The target is the BRCT domain of DNA ligase from Limosilactobacillus reuteri. DNA ligases seal breaks in the DNA backbone. The binding site spans a helix, the neighbouring loop and strand residues, and a charged patch near the start of the domain.

Target sequence: NPDSEWNGRRVVLTGKLTEMTRGEAKSWLENHGAKVTESVSKKTDIVIAGADAGSKLTKAQNLGIDVWNEQQFSQAMKEEQ

The starting binder was an antibody Fv: VH: QVQLQQPGTDLVKPGASVKLSCKASGYNLTLFLFHWVKQRPGQGLEWIGNISPLLGLINQNEKFKNKATLTVDKSSSTAYMHLSSLTSEDSAVYYCAINYFTRKYWGQGTTLTVSS VL: DIVMTQSQKFMSTSVGDRVSVTCKASQNVDNKVAWYQQKPGQSPKALIYSASRRVSGVPDRFTGSGSGTDFTLTISDVQSEDLTEYFCEQMFDLQRTFGGGTKLEIK

Predicted complex (target, then binder):
């Protein structure tokens, strides 16, 4: 998926998802070329935060990294071909 | 799509204060950071800071910490920037902007003129 | 703060030419560089994100390259509407900083 907006993006998943498992989210992202990592850093492009996201959410915003909730991620999945 | 609405102009006197607004529409934007950027003719773009509607976190350029105060009303998706002790150096266009994944949405800017 | 330097404030070019605008970061910013076009009286328009990725709807003649500290925006087959100003921005550090701008002018 070299044409995907997700290709090459560094993504952190955090918190509990309700519409899918974190494994399903990770697989979808990797199938679209994203690199899913466990730690938030300045190299992170986006954090997807479910319920009880905790310290990773705070760190992301203190670093100026965009954070999406599960609904925004689900909408982006639908908009991707 | 995201739309950012800013008033077009404001004319103020030196020493006064002004509160600039940026109303976002088009998406639920509580997790996005509202950025503020200053542009004077010939001096390019300067980042002032950002604010998180969800967490209330403010990150600010040290140059502006005594000049600009950032707030947000998340129920109306409106960000505000209060500029104090205005001088001619504050005359500029002030933009708000939101990053959405691969796109940056800019307001049309508010032209602030500080004149005696 | 990370300083973004666009060493050429003005560049002369002709319609149909290939021109490259450069931007140098004072430290490694990974690929977290965006390029903007700004026409007089208008807000900036994003062209390139992540150093080399074209924003949807931006013509193919705009390409970005580089990583680390050296970044380039290249315009192939310059059109008359491209004769305006271009800025880089680093988004690696919380304290966002912009280059000083490069104005493309008719030769």
């Amino acid at each position: 998926n070299p044409d995907s907006e997700w290709n090459g993006r560094r993504v952190v998943l955090t918190g509990k998802l309700t519409e899918m498992t974190r494994g399903e989210a990770k697989s979808w992202l990797e199938n679209h070329g994203a690199k899913v990592t466990e730690s938030v850093s300045k190299k992170t492009d986006i954090v997807i935060a479910g319920a009880d996201a905790g310290s990773k959410l705070t760190k992301a915003q203190n670093l100026g990294i965009d954070v999406w909730n599960e609904q925004q991620f689900s909408q982006a999945m639908k908009e991707e071909q | 799509q995201v739309q950012l609405q800013q008033p077009g102009t404001d004319l103020v006197k030196p020493g006064a204060s002004v509160k600039l607004s940026c109303k976002a529409s088009g998406y639920n934007l509580t997790l996005f950071l509202f950025h503020w950027v200053k542009q004077r003719p010939g001096q390019g773009l300067e980042w002032i800071g950002n604010i998180s509607p969800l967490l209330g976190l403010i990150n600010q350029n040290e140059k502006f910490k005594n000049k600009a105060t950032l707030t947000v009303d998340k129920s109306s998706s409106t960000a505000y920037m209060h500029l104090s002790s205005l001088t001619s150096e504050d005359s500029a266009v002030y933009y708000c902007a939101i990053n959405y994944f691969t796109r940056k949405y800019w307001g049309q800017g508010t032209t602030l003129t500080v004149s005696s | 703060d990370i300083v973004m330097t666009q060493s050429q404030k003005f560049m002369s070019t002709s319609v149909g030419d290939r021109v490259s605008v450069t931007c140098k970061a004072s430290q490694n910013v990974d690929n977290k560089v965006a390029w903007y076009q700004q026409k007089p009286g208008q807000s900036p328009k994003a062209l390139i994100y992540s150093a080399s990725r074209r924003v949807s709807g931006v013509p193919d003649r705009f390409t970005g390259s580089g990583s680390g500290t050296d970044f380039t925006l290249t315009i192939s087959d310059v059109q008359s509407e491209d004769l305006t100003e271009y800025f880089c921005e680093q988004m690696f550090d919380l304290q966002r900083t912009f280059g000083g701008g490069t104005k493309l002018e008719i030769k």

Numbering runs sequentially along each chain, without a standard antibody scheme. No assay stands behind these results: every structure and outcome was computed. Each variant was built on, and compared with, the best design so far, called the baseline.

## Variant 1

The swaps were heavy-chain S to Y at position 52, heavy-chain L to E at position 57 and light-chain D to T at position 93. Predicted affinity decreased sharply.

In the baseline, heavy-chain S52 and L57, both in CDR-H2, met target Q61 through a hydrogen bond and packing, respectively. Light-chain D93 formed a salt bridge with target K42. The variant could not be placed reliably, so crowding and lost charge pairing were only possible explanations.

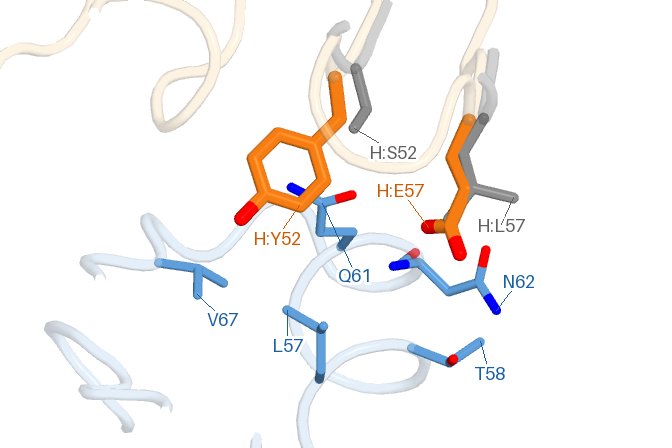
Heavy-chain S52Y and L57E overlaid on the earlier pose near target T58, Q61 and N62, with old side chains gray, new ones orange and target residues blue. In every panel, a dashed line is a polar contact in that particular model; only those that persist from model to model count as bonds in the text.

## Variant 2

This variant combined heavy-chain N to D at position 59, heavy-chain T to I at position 102 and light-chain F to Y at position 92. It was expected to be a weaker binder.

Heavy-chain I102 still lay against target E5, and light-chain Y92 against target K42. Heavy-chain D59 lost a faint contact with target Q61 and N62, while heavy-chain F101 slipped off target E5. These small shifts identified no single cause.

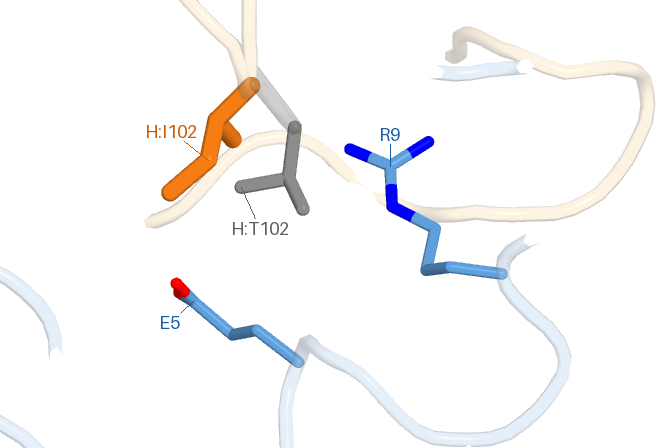
Heavy-chain T102I beside target E5 and R9.

## Variant 3

Heavy-chain F to L at position 101 came with light-chain R to K at position 96. Predicted affinity hardly moved, and the baseline stayed.

In CDR-H3, leucine kept the ring's contacts with target W6, R9 and W68, though not E5. Light-chain K96 lost arginine's hydrogen bond to the backbone of target G64. New contacts with target R9, from heavy-chain T102 and light-chain Y49, may have compensated.

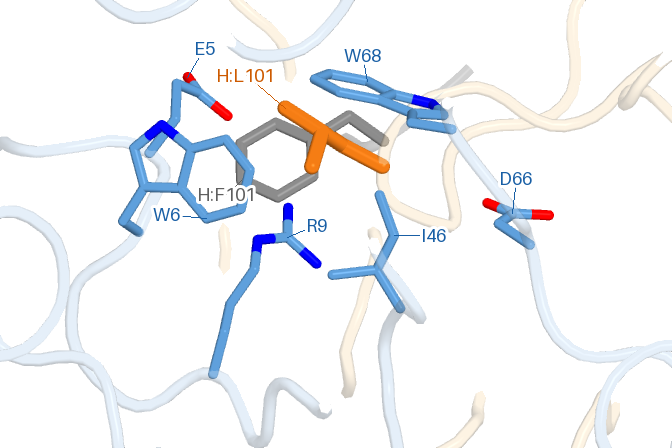
Heavy-chain F101L among target E5, W6, R9 and W68.

## Variant 4

Here the swaps were heavy-chain L to V at position 31, heavy-chain L to Q at position 55 and light-chain K to R at position 32. The result was expected to be a much weaker binder.

The heavy-chain leucines had rested on the target, L31 on V67 and N69, and L55 on Q61. Light-chain K32 had paired with target D45, close to positively charged R10. Shorter or more polar replacements might pack less well, and arginine might crowd that charged patch, but no dependable pose emerged to check.

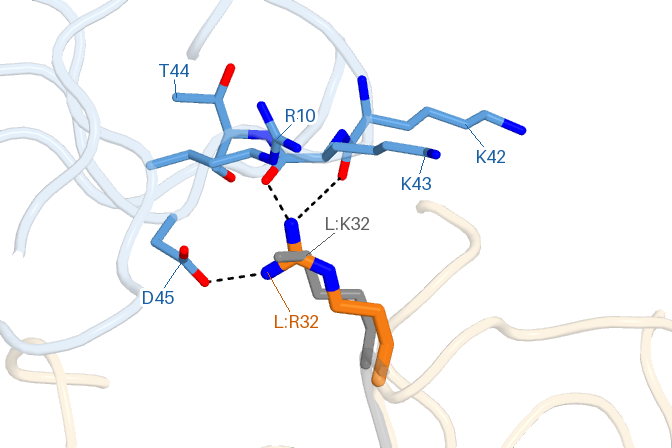
Light-chain K32R near target R10, K43 and D45.

## Variant 5

Heavy-chain N to D at position 59 was joined by light-chain Y to R at position 49 and light-chain D to Y at position 93. Predicted affinity decreased.

Light-chain R49, a framework residue, gained a salt bridge with target E5 but sat near the like charge of target R9. Light-chain Y93 replaced the salt bridge to target K42 with packing, and heavy-chain D59 only grazed target Q61. The electrostatic costs may have outweighed the gain.

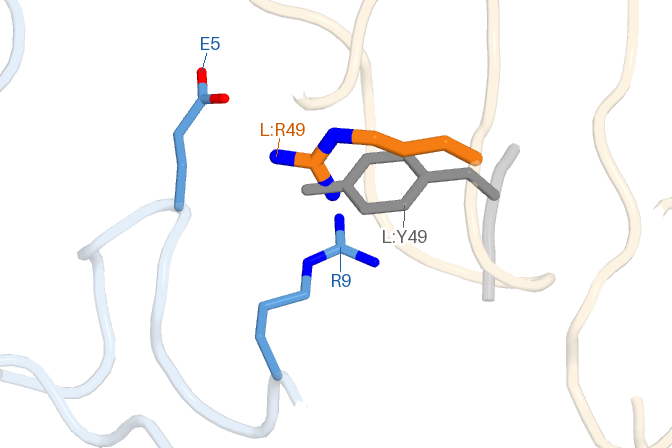
Light-chain Y49R beside target E5 and R9.

## Variant 6

The swaps were heavy-chain L to V at position 54, heavy-chain F to Y at position 101 and light-chain Q to H at position 95. Predicted affinity increased, and this became the baseline.

Heavy-chain Y101 kept target W68 but gave up E5, W6 and R9. Heavy-chain V54 remained peripheral, and light-chain H95 made no lasting contact. Elsewhere, heavy-chain L55 gained packing on target T58, and light-chain L94 on target N62. A better fit along the helix was plausible, but no individual swap could be credited.

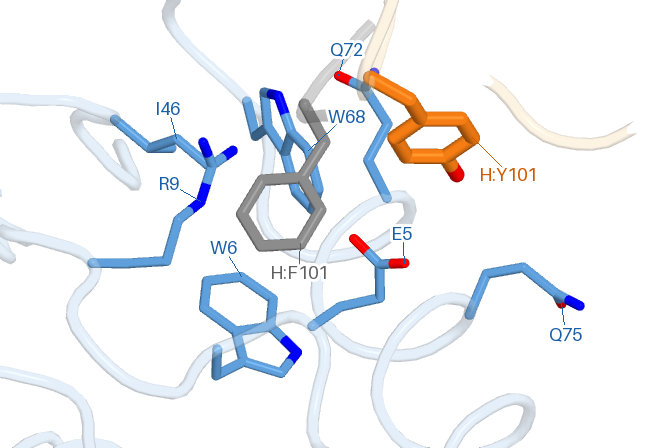
Heavy-chain F101Y with target E5, W6, R9, W68 and Q72.

## Variant 7

The only swap was light-chain D to T at position 30. It produced a large decrease in predicted affinity.

This CDR-L1 aspartate had formed a salt bridge with target R10, whereas neutral threonine merely brushed target K43. Light-chain K32 also shifted its backbone hydrogen bonds and lost its salt bridge with target D45. In this baseline, the aspartate probably supported a small network of charge pairs.

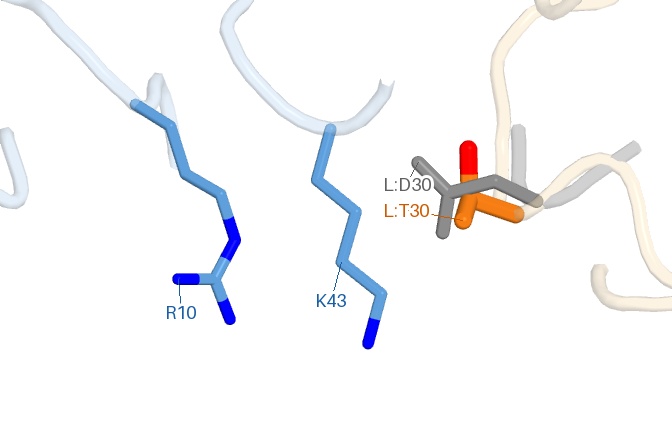
Light-chain D30T near target R10 and K43.

## Variant 8

This variant carried heavy-chain L to Y at position 55, light-chain Y to G at position 49 and light-chain S to D at position 50. It was expected to bind more weakly.

Light-chain G49 lost tyrosine's hydrogen bond to target E5. Light-chain D50 paired with target R9 but approached the like charge of target D45. Heavy-chain Y55 exchanged target T58 for V67, while heavy-chain L31 lost both V67 and its backbone hydrogen bond to target Q61. The larger ring may have displaced its neighbour.

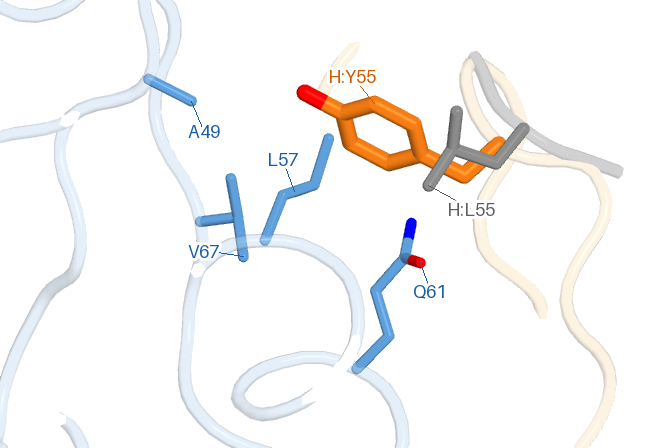
Heavy-chain L55Y near target L57, Q61 and V67, with the old binder overlaid on the new pose.

## Variant 9

Light-chain F to Y at position 92 was tried alone. Predicted affinity was essentially unchanged, so the swap was not kept.

Either ring packed against target K42, and the hydroxyl apparently added little. This suggested that the heavy-chain swaps caused the decrease in variant 2, although the baseline had since changed.

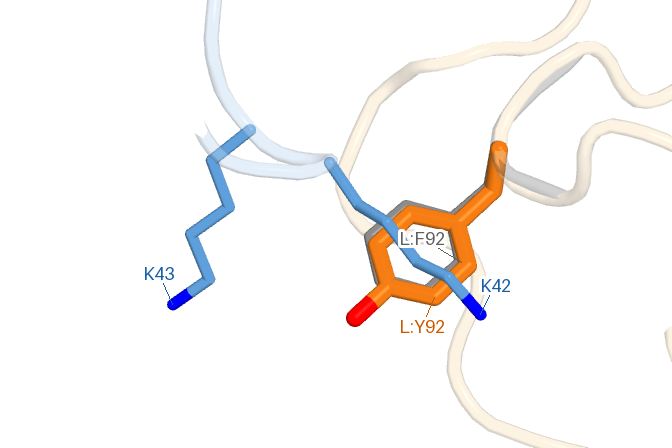
Light-chain F92Y beside target K42 and K43.

## Variant 10

Heavy-chain S to A at position 52 accompanied light-chain Y to V at position 49 and light-chain D to G at position 93. Predicted affinity fell steeply.

Each swap removed a polar interaction. Heavy-chain A52 touched target Q61 but lacked serine's hydrogen-bonding hydroxyl, light-chain V49 lost target E5, and light-chain G93 lost target K42. New CDR-H3 contacts with target E5 and W6 apparently could not compensate.

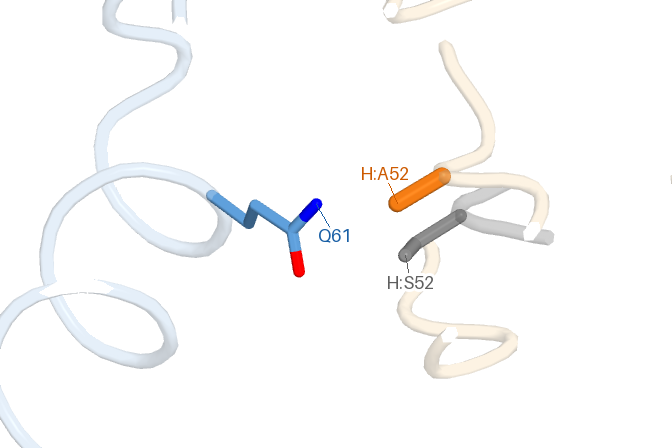
Heavy-chain S52A beside target Q61.

## Variant 11

The single swap was heavy-chain L to F at position 31. The variant was expected to be a stronger binder and became the baseline.

In CDR-H1, phenylalanine kept leucine's packing on target L57, V67 and N69 and its backbone hydrogen bond to target Q61, while also reaching target A49. The larger ring probably filled this mostly hydrophobic patch better. Heavy-chain T30 also gained a hydrogen bond to target N69, and heavy-chain Y101 to the backbone of target Q72.

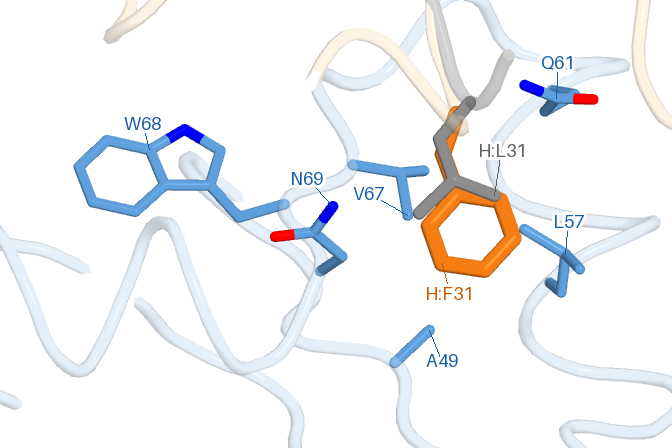
Heavy-chain L31F among target A49, L57, Q61, V67 and N69.

## Variant 12

The swaps were heavy-chain F to H at position 32, heavy-chain L to H at position 33 and light-chain D to Y at position 30. A far weaker binder was predicted.

Heavy-chain L33 had packed on target Q61, which heavy-chain F32 only skimmed, and light-chain D30 had paired with target R10. Polar histidines may have unsettled CDR-H1, and tyrosine could not supply the charge. Without a trustworthy pose, both explanations remained tentative.

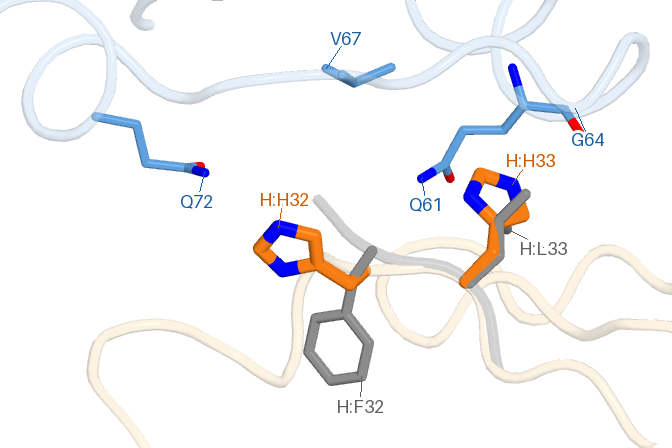
Heavy-chain F32H and L33H overlaid on the earlier pose near target Q61, G64 and V67.

## Variant 13

Heavy-chain F to Y at position 32 left predicted affinity about level, and the baseline stood.

Both rings made only glancing contact with target Q61, so the hydroxyl probably had little to engage. Heavy-chain F31 gained packing on target W68 as heavy-chain T102 lost it.

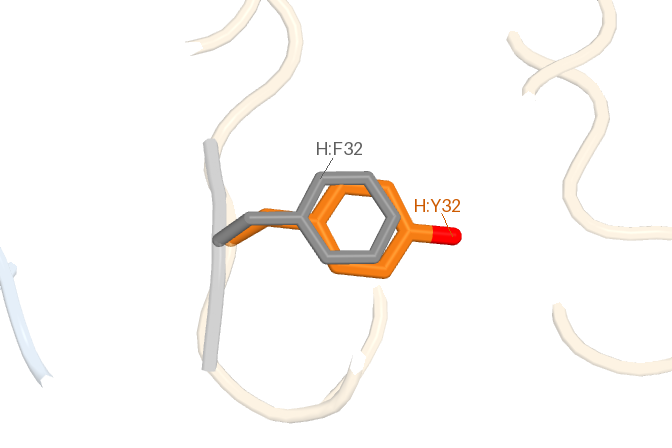
Heavy-chain F32Y, with no target residue close enough to draw.

## Variant 14

Heavy-chain T to L at position 102 was paired with light-chain L to V at position 94. Predicted affinity increased, and both swaps were carried forward.

Heavy-chain L102 kept target I46, exchanged W68 for D66, and hydrogen-bonded to D66 through its backbone. Leucine plausibly suited hydrophobic I46 better than threonine had. Light-chain V94 added target G64 to its contacts with N62 and L63. This variant alone could not separate the contributions.

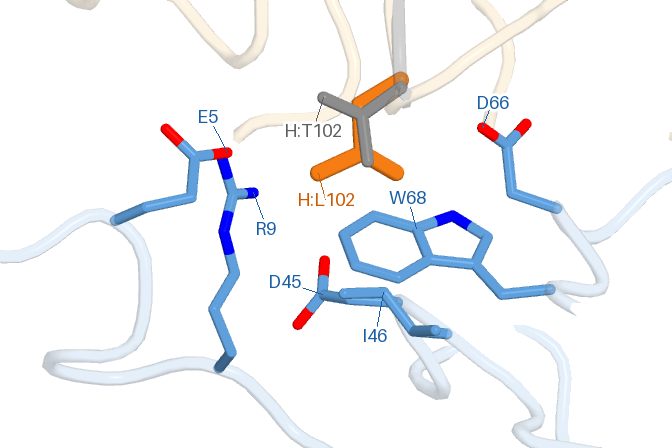
Heavy-chain T102L near target I46, D66 and W68.

## Variant 15

Heavy-chain F to Y at position 32 returned, with light-chain V to L at position 94. The variant was expected to bind about as well as the baseline, which remained.

Heavy-chain Y32 stayed marginal, and light-chain L94 lost only target G64. Because the tyrosine had been neutral alone, this pointed to heavy-chain L102 as the likelier source of the preceding gain.

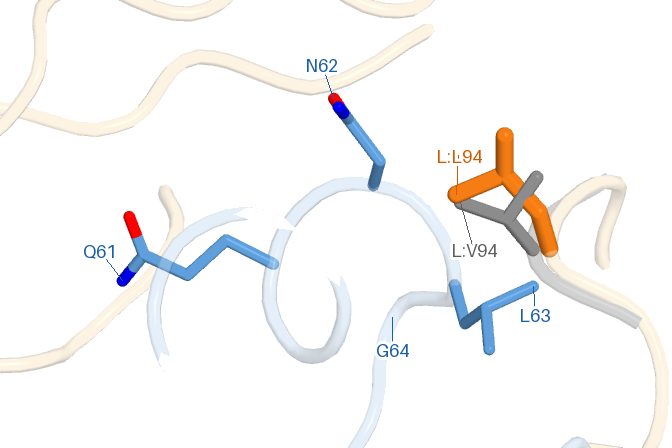
Light-chain V94L beside target N62, L63 and G64.

## Variant 16

Heavy-chain N to G at position 28 made no clear difference to predicted affinity and was not retained.

Asparagine's packing on target Q71 and Q72 gave way to a backbone hydrogen bond with target N69, while heavy-chain Y27 picked up Q71. The exchanges seemed to balance.

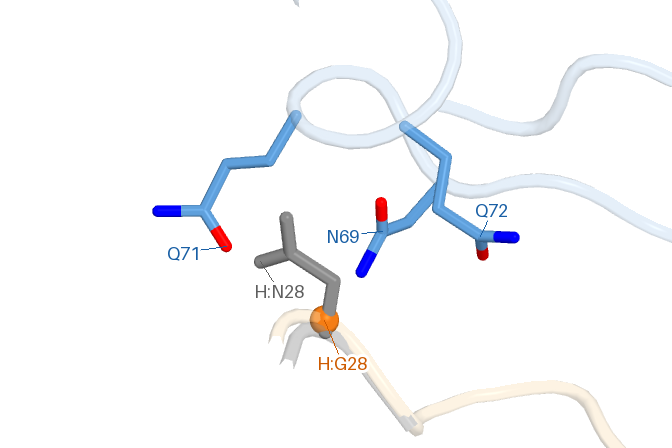
Heavy-chain N28G near target N69, Q71 and Q72.

## Variant 17

With heavy-chain R to V at position 103, predicted affinity held steady, as did the baseline.

The arginine had paired with target E5 in the starting design but no longer made a stable contact. Neither did valine, so there was probably little to lose.

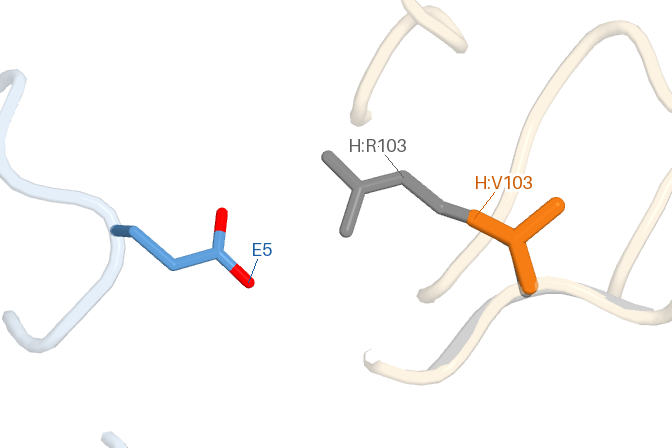
Heavy-chain R103V with target E5.

## Variant 18

The swaps were light-chain D to W at position 30 and light-chain Y to E at position 49. Predicted affinity was little changed, and neither was kept.

Light-chain D30 now scarcely reached target R10, which may explain why replacing it cost less than in variant 7. Tryptophan packed on target K43 instead. Light-chain E49 paired with target R9 but faced the like charge of E5, and light-chain R53 lost its salt bridge to target E5. Gains and losses apparently cancelled.

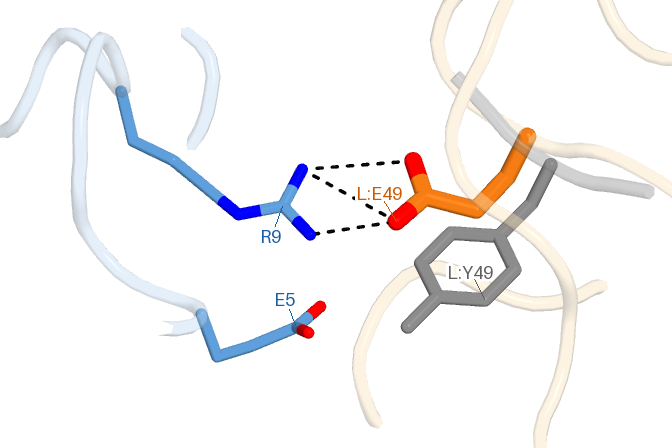
Light-chain Y49E beside target E5 and R9.

## The resulting design

Variant 14 was the best overall, with a confidently modelled interface and much higher predicted affinity than the start. It carried heavy-chain F31, V54, Y101 and L102, and light-chain V94 and H95.

Its sequence was: VH: QVQLQQPGTDLVKPGASVKLSCKASGYNLTFFLFHWVKQRPGQGLEWIGNISPVLGLINQNEKFKNKATLTVDKSSSTAYMHLSSLTSEDSAVYYCAINYYLRKYWGQGTTLTVSS VL: DIVMTQSQKFMSTSVGDRVSVTCKASQNVDNKVAWYQQKPGQSPKALIYSASRRVSGVPDRFTGSGSGTDFTLTISDVQSEDLTEYFCEQMFDVHRTFGGGTKLEIK

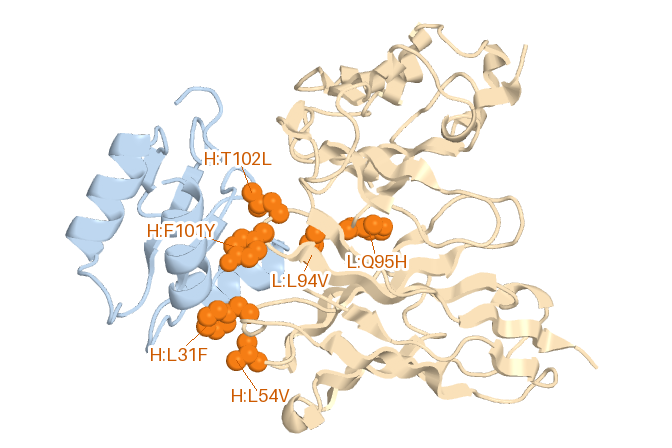
The final complex, with the target pale blue, the binder pale orange and side chains that differ from the start as orange spheres.

## What the target wants

The predictions favored hydrophobic side chains on the target's nonpolar patches. The clearest case was phenylalanine at heavy-chain position 31, against target A49, L57 and V67. Less directly, they supported leucine at heavy-chain position 102, against target I46, and tyrosine at heavy-chain position 101, against target W68.

They also favored keeping the polar partners: a small hydrogen-bonding residue at heavy-chain position 52 for target Q61, and an acid at light-chain position 93 for target K42. Every variant replacing either fared worse, though always alongside other swaps. An acid at light-chain position 30 appeared important while it reached target R10.

The predictions argued against stripping several such partners at once. They also gave no reward to variants adding charge at light-chain positions 49 or 50, where a salt bridge to target E5 or R9 came with a like charge nearby.